Interviewer: The target is the GST C-terminal domain of the glutathione S-transferase-like protein OpS6, from Beauveria bassiana: SLQDKSLARAWLHLQMSAQAPVIGYKVWMGRTYDASQIVSANEFLTLEIKRVLGVLDKHLAKMGGPYLLGSKVSYADLAFVPHYMMLPLFVPDYDPATEYPHFAAWLAALKERPAVKKIAATKAALA

The starting antibody Fv, with heavy (HC) and light (LC) chains each numbered sequentially, is: VH: QVQLVQSGAEVKKPGSSVKVSCKASGGLFNNLIISWVRQAPGQGLEWMGGILQFFGMPNYAQKFQGRVTITADESSAYMELSSLRSEDTAVYYCATATTIFHGLSLDYWGQGTLVTVSS VL: DIQMTQSPSTLSASVGDRVTITCRASQNVEIFLAWYQQKPGKAPNLLIYKGSILHTGVPSRFSGSGSGTEFTLTISSLQPDDLATYYCQQDLTIPTFGQGTKVEVK

Designer: All structures and binding effects here come from computation rather than measurement.

Interviewer: Would the antibody bind better or worse after HC F54L + HC M57L?

Designer: Neither, it is predicted to be similar. HC F54 rests against target Y25 and F44, with a backbone hydrogen bond to Y25, while leucine only grazes them. HC L57 keeps methionine's packing and backbone bond with target Y33. The pose shifts and LC L92 meets target R31, perhaps compensating. The starting design remains the baseline.

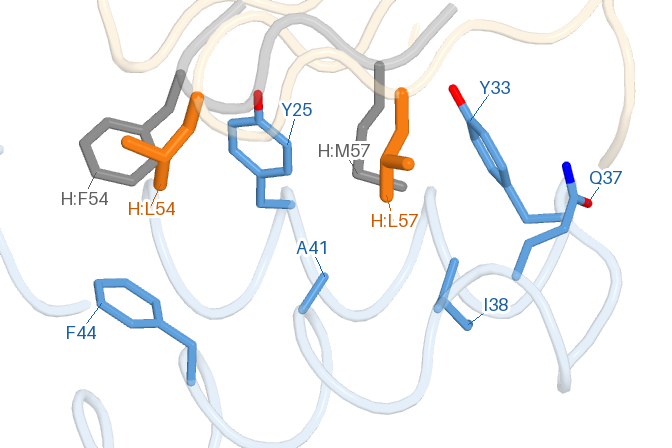
HC F54L + HC M57L near target Y25, Y33 and F44, with old side chains gray, new ones orange and target residues blue. In every panel, a dashed line is a polar contact in that particular model; the text goes by what most predictions agree on, which may be fewer bonds.

Interviewer: What does HC M57L alone do to binding?

Designer: Nothing notable; predicted binding holds steady. The pose shifts, and leucine loses the packing on target Y33 but retains the backbone bond, which may matter more than the side chain. The baseline stays.

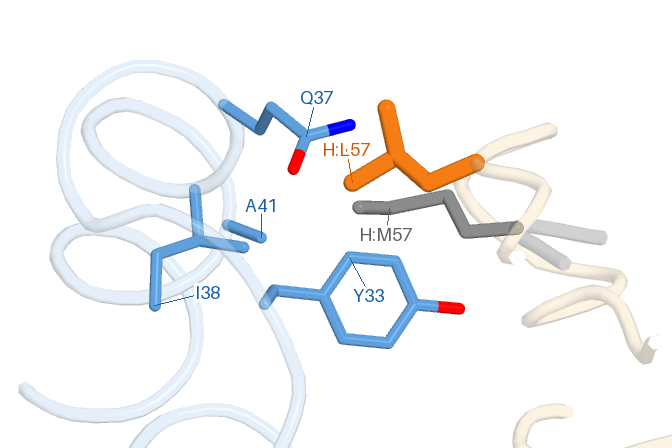
HC M57L beside target Y33, Q37, I38 and A41.

Interviewer: Tell me plainly whether HC N31S + LC L92W helps or harms.

Designer: It harms predicted binding. HC N31 lies against target P21, and LC L92 brushes target R31. The candidate has no reliable pose, so I cannot tell whether the smaller serine or the bulky tryptophan is responsible. Neither is kept.

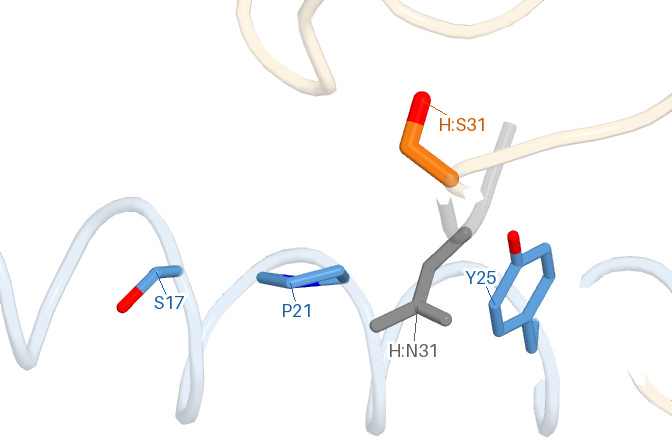
HC N31S with target S17, P21 and Y25.

Interviewer: What does HC F29E + HC L32I do to affinity?

Designer: Lowers it, in the model. In the baseline's first heavy-chain loop, F29 contacts target S17 and the L32 backbone bonds to target Y25. Trading a ring for a charge could be costly, as could branching near that backbone, but without a dependable pose both are guesses. Both edits are dropped.

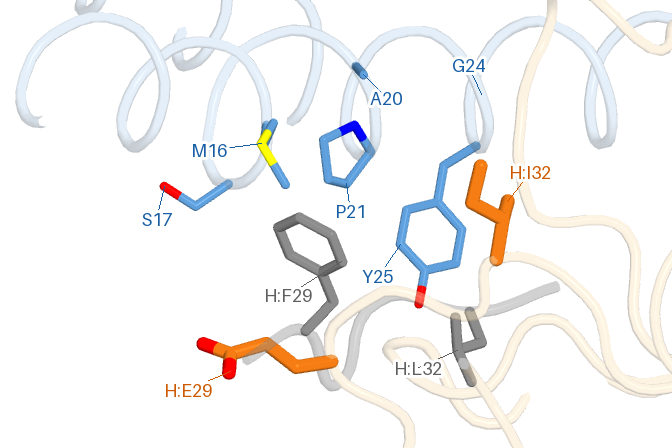
HC F29E + HC L32I near target M16, S17, P21 and Y25.

Interviewer: How would you categorise HC N31F?

Designer: As affinity-enhancing, by prediction. Asparagine reaches only target P21, whereas phenylalanine spans P21, V22 and Y25. That helical surface is largely nonpolar, so a broad ring probably covers it better than a small amide does. This becomes the baseline.

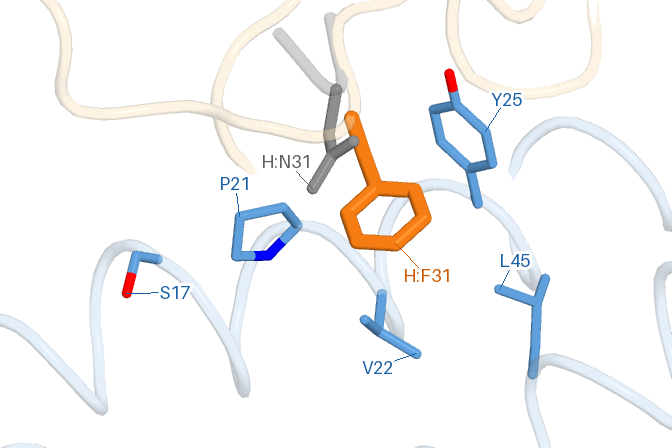
HC N31F with target P21, V22, Y25 and L45.

Interviewer: Rate HC L104E + LC I31Y.

Designer: Very harmful, the prediction suggests. HC L104, in the third heavy-chain loop, lies against target W28 and R31, while LC I31 skims target L126. No trustworthy pose emerges. Glutamate might seem a partner for arginine, but it would also put a charge against tryptophan, a possible cause of the drop. The baseline stands.

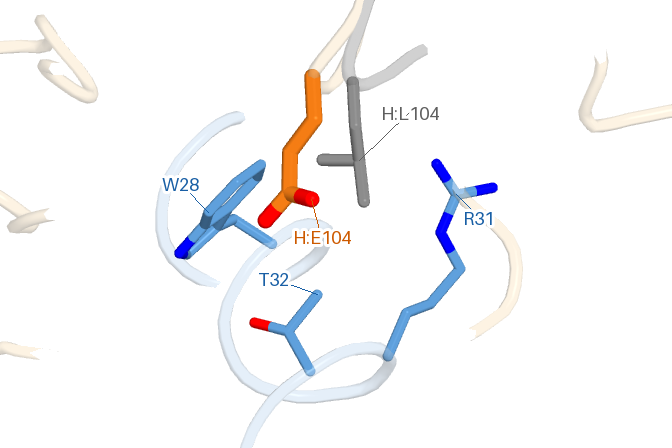
HC L104E, overlaid on the earlier pose, with target W28, R31 and T32.

Interviewer: Would binding be better or worse after LC L92K?

Designer: Neither, it should be similar in the model. Leucine and lysine both make only glancing contact with target R31, which may be why the added positive charge is tolerated. It is not adopted.

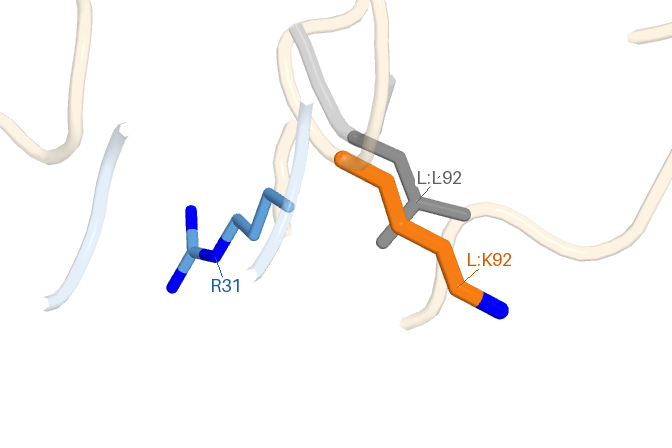
LC L92K beside target R31.

Interviewer: What does HC I51L + HC F54L do to binding?

Designer: It weakens predicted binding. Position 51 loses its faint touch on target Y33. HC L54 holds on to target Y25 but loses F44. HC M57 gains target Q37, while HC I100 and F101 lose target H83 and P82, respectively. HC F54L was tolerated in an earlier pairing, so I cannot blame it alone. The baseline is unchanged.

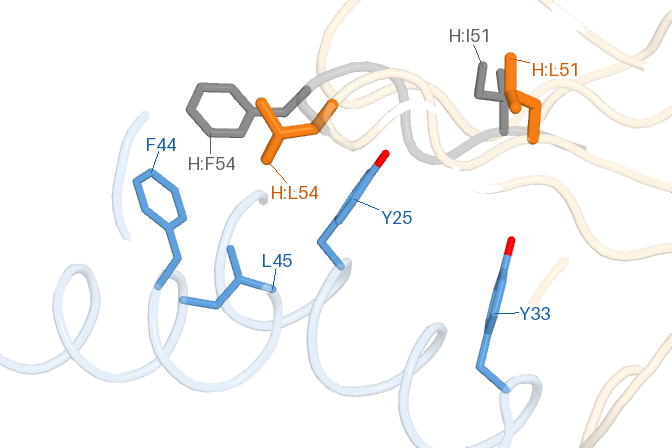
HC I51L + HC F54L with target Y25, Y33, F44 and L45.

Interviewer: Does HC N30F help or harm?

Designer: Neither, really, as computed. Asparagine has no stable target contact, and the ring only just reaches target Y25. HC F101 exchanges target P82 for I23 and F90. Extra hydrophobic bulk seems to earn little with so little to rest on, and the edit is left out.

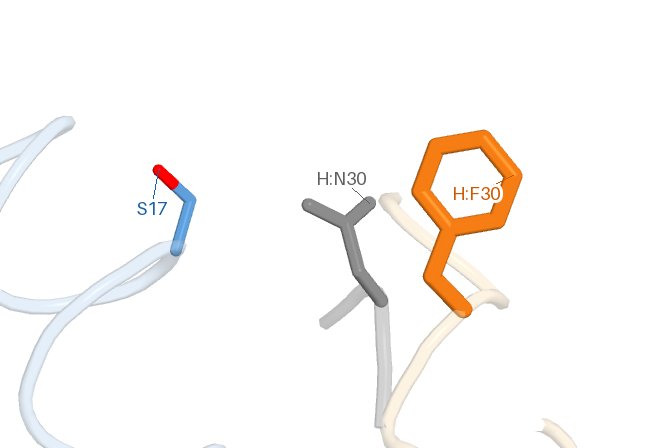
HC N30F near target S17.

Interviewer: What does HC H102F + LC I31Y do to affinity?

Designer: Raises it, according to the prediction. HC H102 has no lasting contact, but phenylalanine settles against target M86, a good nonpolar partner, and its backbone bonds to target R31. HC F55 also gains target M29. LC Y31 loses isoleucine's slight touch on target L126 and has no regular partner. The contacts point to HC F102, though the edits are not separated. Both enter the baseline, and tolerance of the tyrosine here casts more suspicion on the earlier HC L104E.

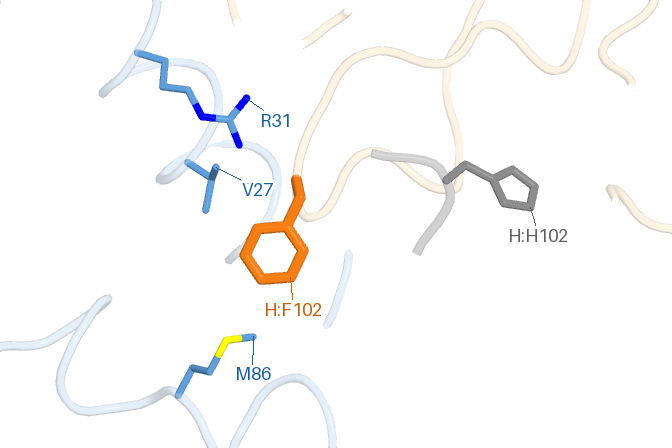
HC H102F with target V27, R31 and M86, the old binder overlaid on the new pose.

Interviewer: Which category fits HC L52R?

Designer: Strongly affinity-reducing, by prediction. HC L52, in the second heavy-chain loop, nestles among target Y25, M29 and Y33. Arginine yields no credible pose, plausibly because a long, charged side chain fits poorly among those hydrophobic groups. Leucine stays.

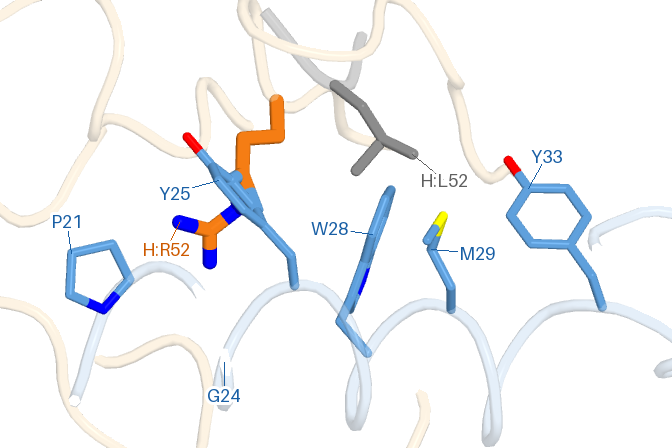
HC L52R among target Y25, W28, M29 and Y33.

Interviewer: How do you rate HC F55V?

Designer: Harmful, most likely, going by the model. The ring touches target Y25, M29, A41, F44 and L45, and valine holds none of them, presumably being too short. The pose moves, giving HC F54 and M57 new contacts but pulling HC F31 off target P21, V22 and Y25. Phenylalanine stays.

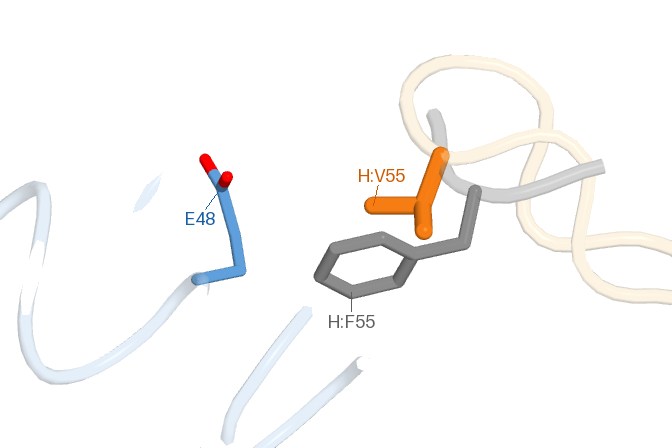
HC F55V near target E48, the old binder overlaid on the new pose.

Interviewer: Better or worse after HC F31N?

Designer: Worse, the model indicates. In this baseline the ring covers target P21, V22, Y25, F44 and L45, and restoring asparagine leaves only P21. HC F55 also loses target M29. This reversal supports the ring's value in its own right, so it remains.

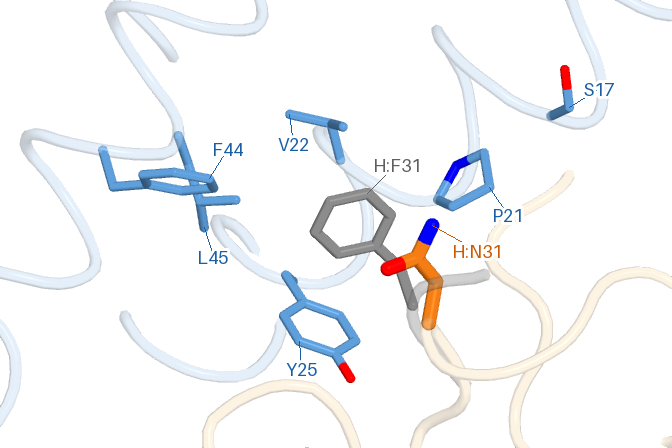
HC F31N with target P21, V22, Y25, F44 and L45.

Interviewer: What does HC L52F + LC D91F do to binding?

Designer: It greatly weakens predicted binding. The edits enlarge the side chain among target Y25, M29 and Y33, and replace an aspartate whose backbone bonds to target R31. With no convincing pose, this candidate cannot show which matters. The baseline holds.

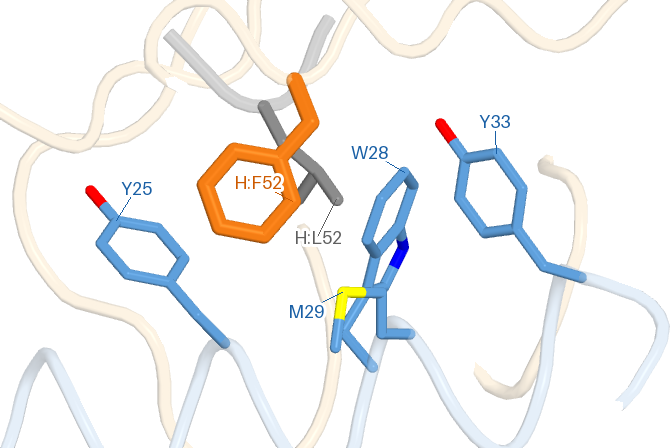
HC L52F with target Y25, W28, M29 and Y33.

Interviewer: Plainly, does HC L52N + HC G103S help or harm?

Designer: It harms predicted binding badly. Asparagine contacts target Y25 and W28 but gives up M29 and Y33. Serine, like glycine, only brushes target R31, and now V27 too. Despite some new contacts, including a backbone bond to target Y25, HC F31 loses target V22, F44 and L45. Polarity at 52 is a plausible cause, though serine may contribute. Neither is kept.

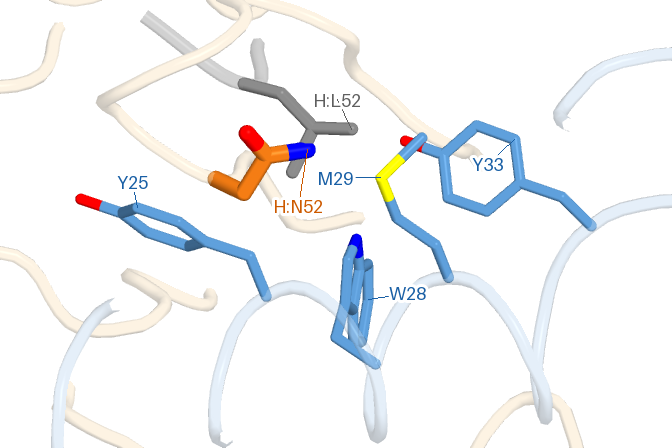
HC L52N with target Y25, W28, M29 and Y33.

Interviewer: What does HC F54V + HC F101Y do to affinity?

Designer: Lowers the computed affinity. Valine preserves the backbone bond and packing with target Y25 but misses F44. Tyrosine at 101 loses phenylalanine's contact with target H83, perhaps because its hydroxyl is hard to accommodate. Either loss could matter, and both phenylalanines stay.

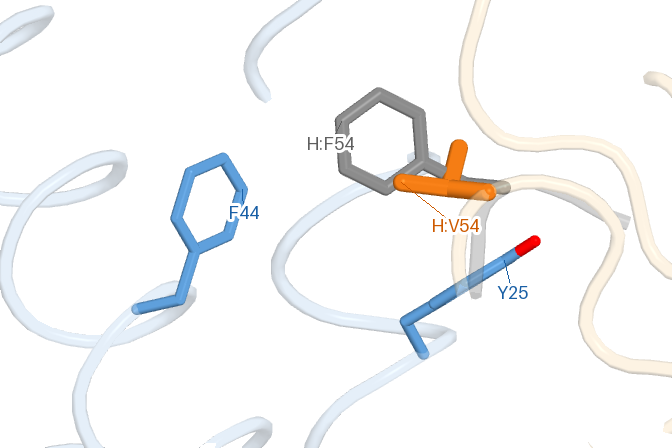
HC F54V with target Y25 and F44.

Interviewer: Categorise HC L52F on its own.

Designer: Sharply affinity-reducing, as modelled. The ring keeps target Y25 and M29 but loses Y33. HC Q53 and F54 both lose their backbone bonds to target Y25, while HC F31 gains one but leaves target P21. I infer that the larger ring displaces the loop, so hydrophobicity alone is not enough here. The edit is rejected.

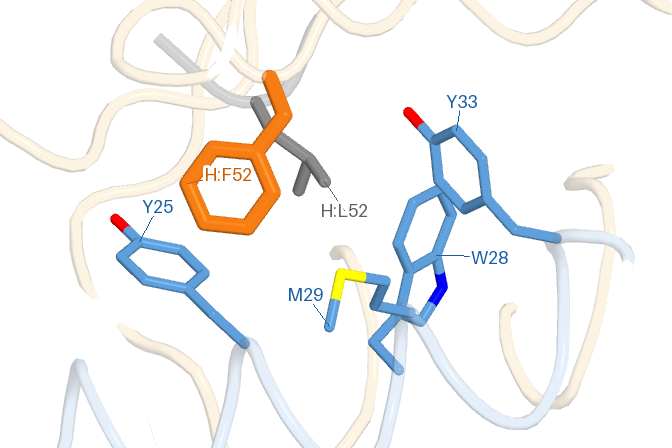
HC L52F among target Y25, W28, M29 and Y33.

Interviewer: Which design comes out best?

Designer: The one carrying HC N31F + HC H102F + LC I31Y. It is predicted to bind far better than the start, with moderate confidence in its interface: VH: QVQLVQSGAEVKKPGSSVKVSCKASGGLFNFLIISWVRQAPGQGLEWMGGILQFFGMPNYAQKFQGRVTITADESSAYMELSSLRSEDTAVYYCATATTIFFGLSLDYWGQGTLVTVSS VL: DIQMTQSPSTLSASVGDRVTITCRASQNVEYFLAWYQQKPGKAPNLLIYKGSILHTGVPSRFSGSGSGTEFTLTISSLQPDDLATYYCQQDLTIPTFGQGTKVEVK

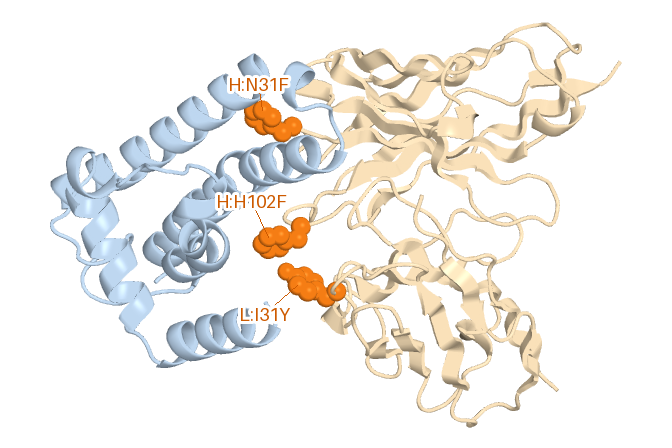
The final complex, with the target pale blue, the binder pale orange and side chains that differ from the start as orange spheres.

Interviewer: What does this target want from a binder?

Designer: The predictions favor nonpolar side chains of the proper size around target Y25, which also takes backbone bonds from HC L32, Q53 and F54. Phenylalanines at HC 31 and 55 cover the neighboring patch, including target F44 and L45, and leucine at HC 52 fits among target Y25, M29 and Y33.

With less certainty, since these edits come in pairs, they favor phenylalanine at HC 102 against target M86, at HC 101 against H83 and at HC 54 against F44, plus leucine at HC 104 against W28. Target R31 takes backbone bonds from HC F102, LC D91 and LC L92.

They disfavor small replacements for the rings at HC 31 and 55, extra bulk or charge at HC 52, and probably a polar amide there or an acid at HC 104. The substitutions tried singly at HC 30, HC 57 and LC 92 make little predicted difference.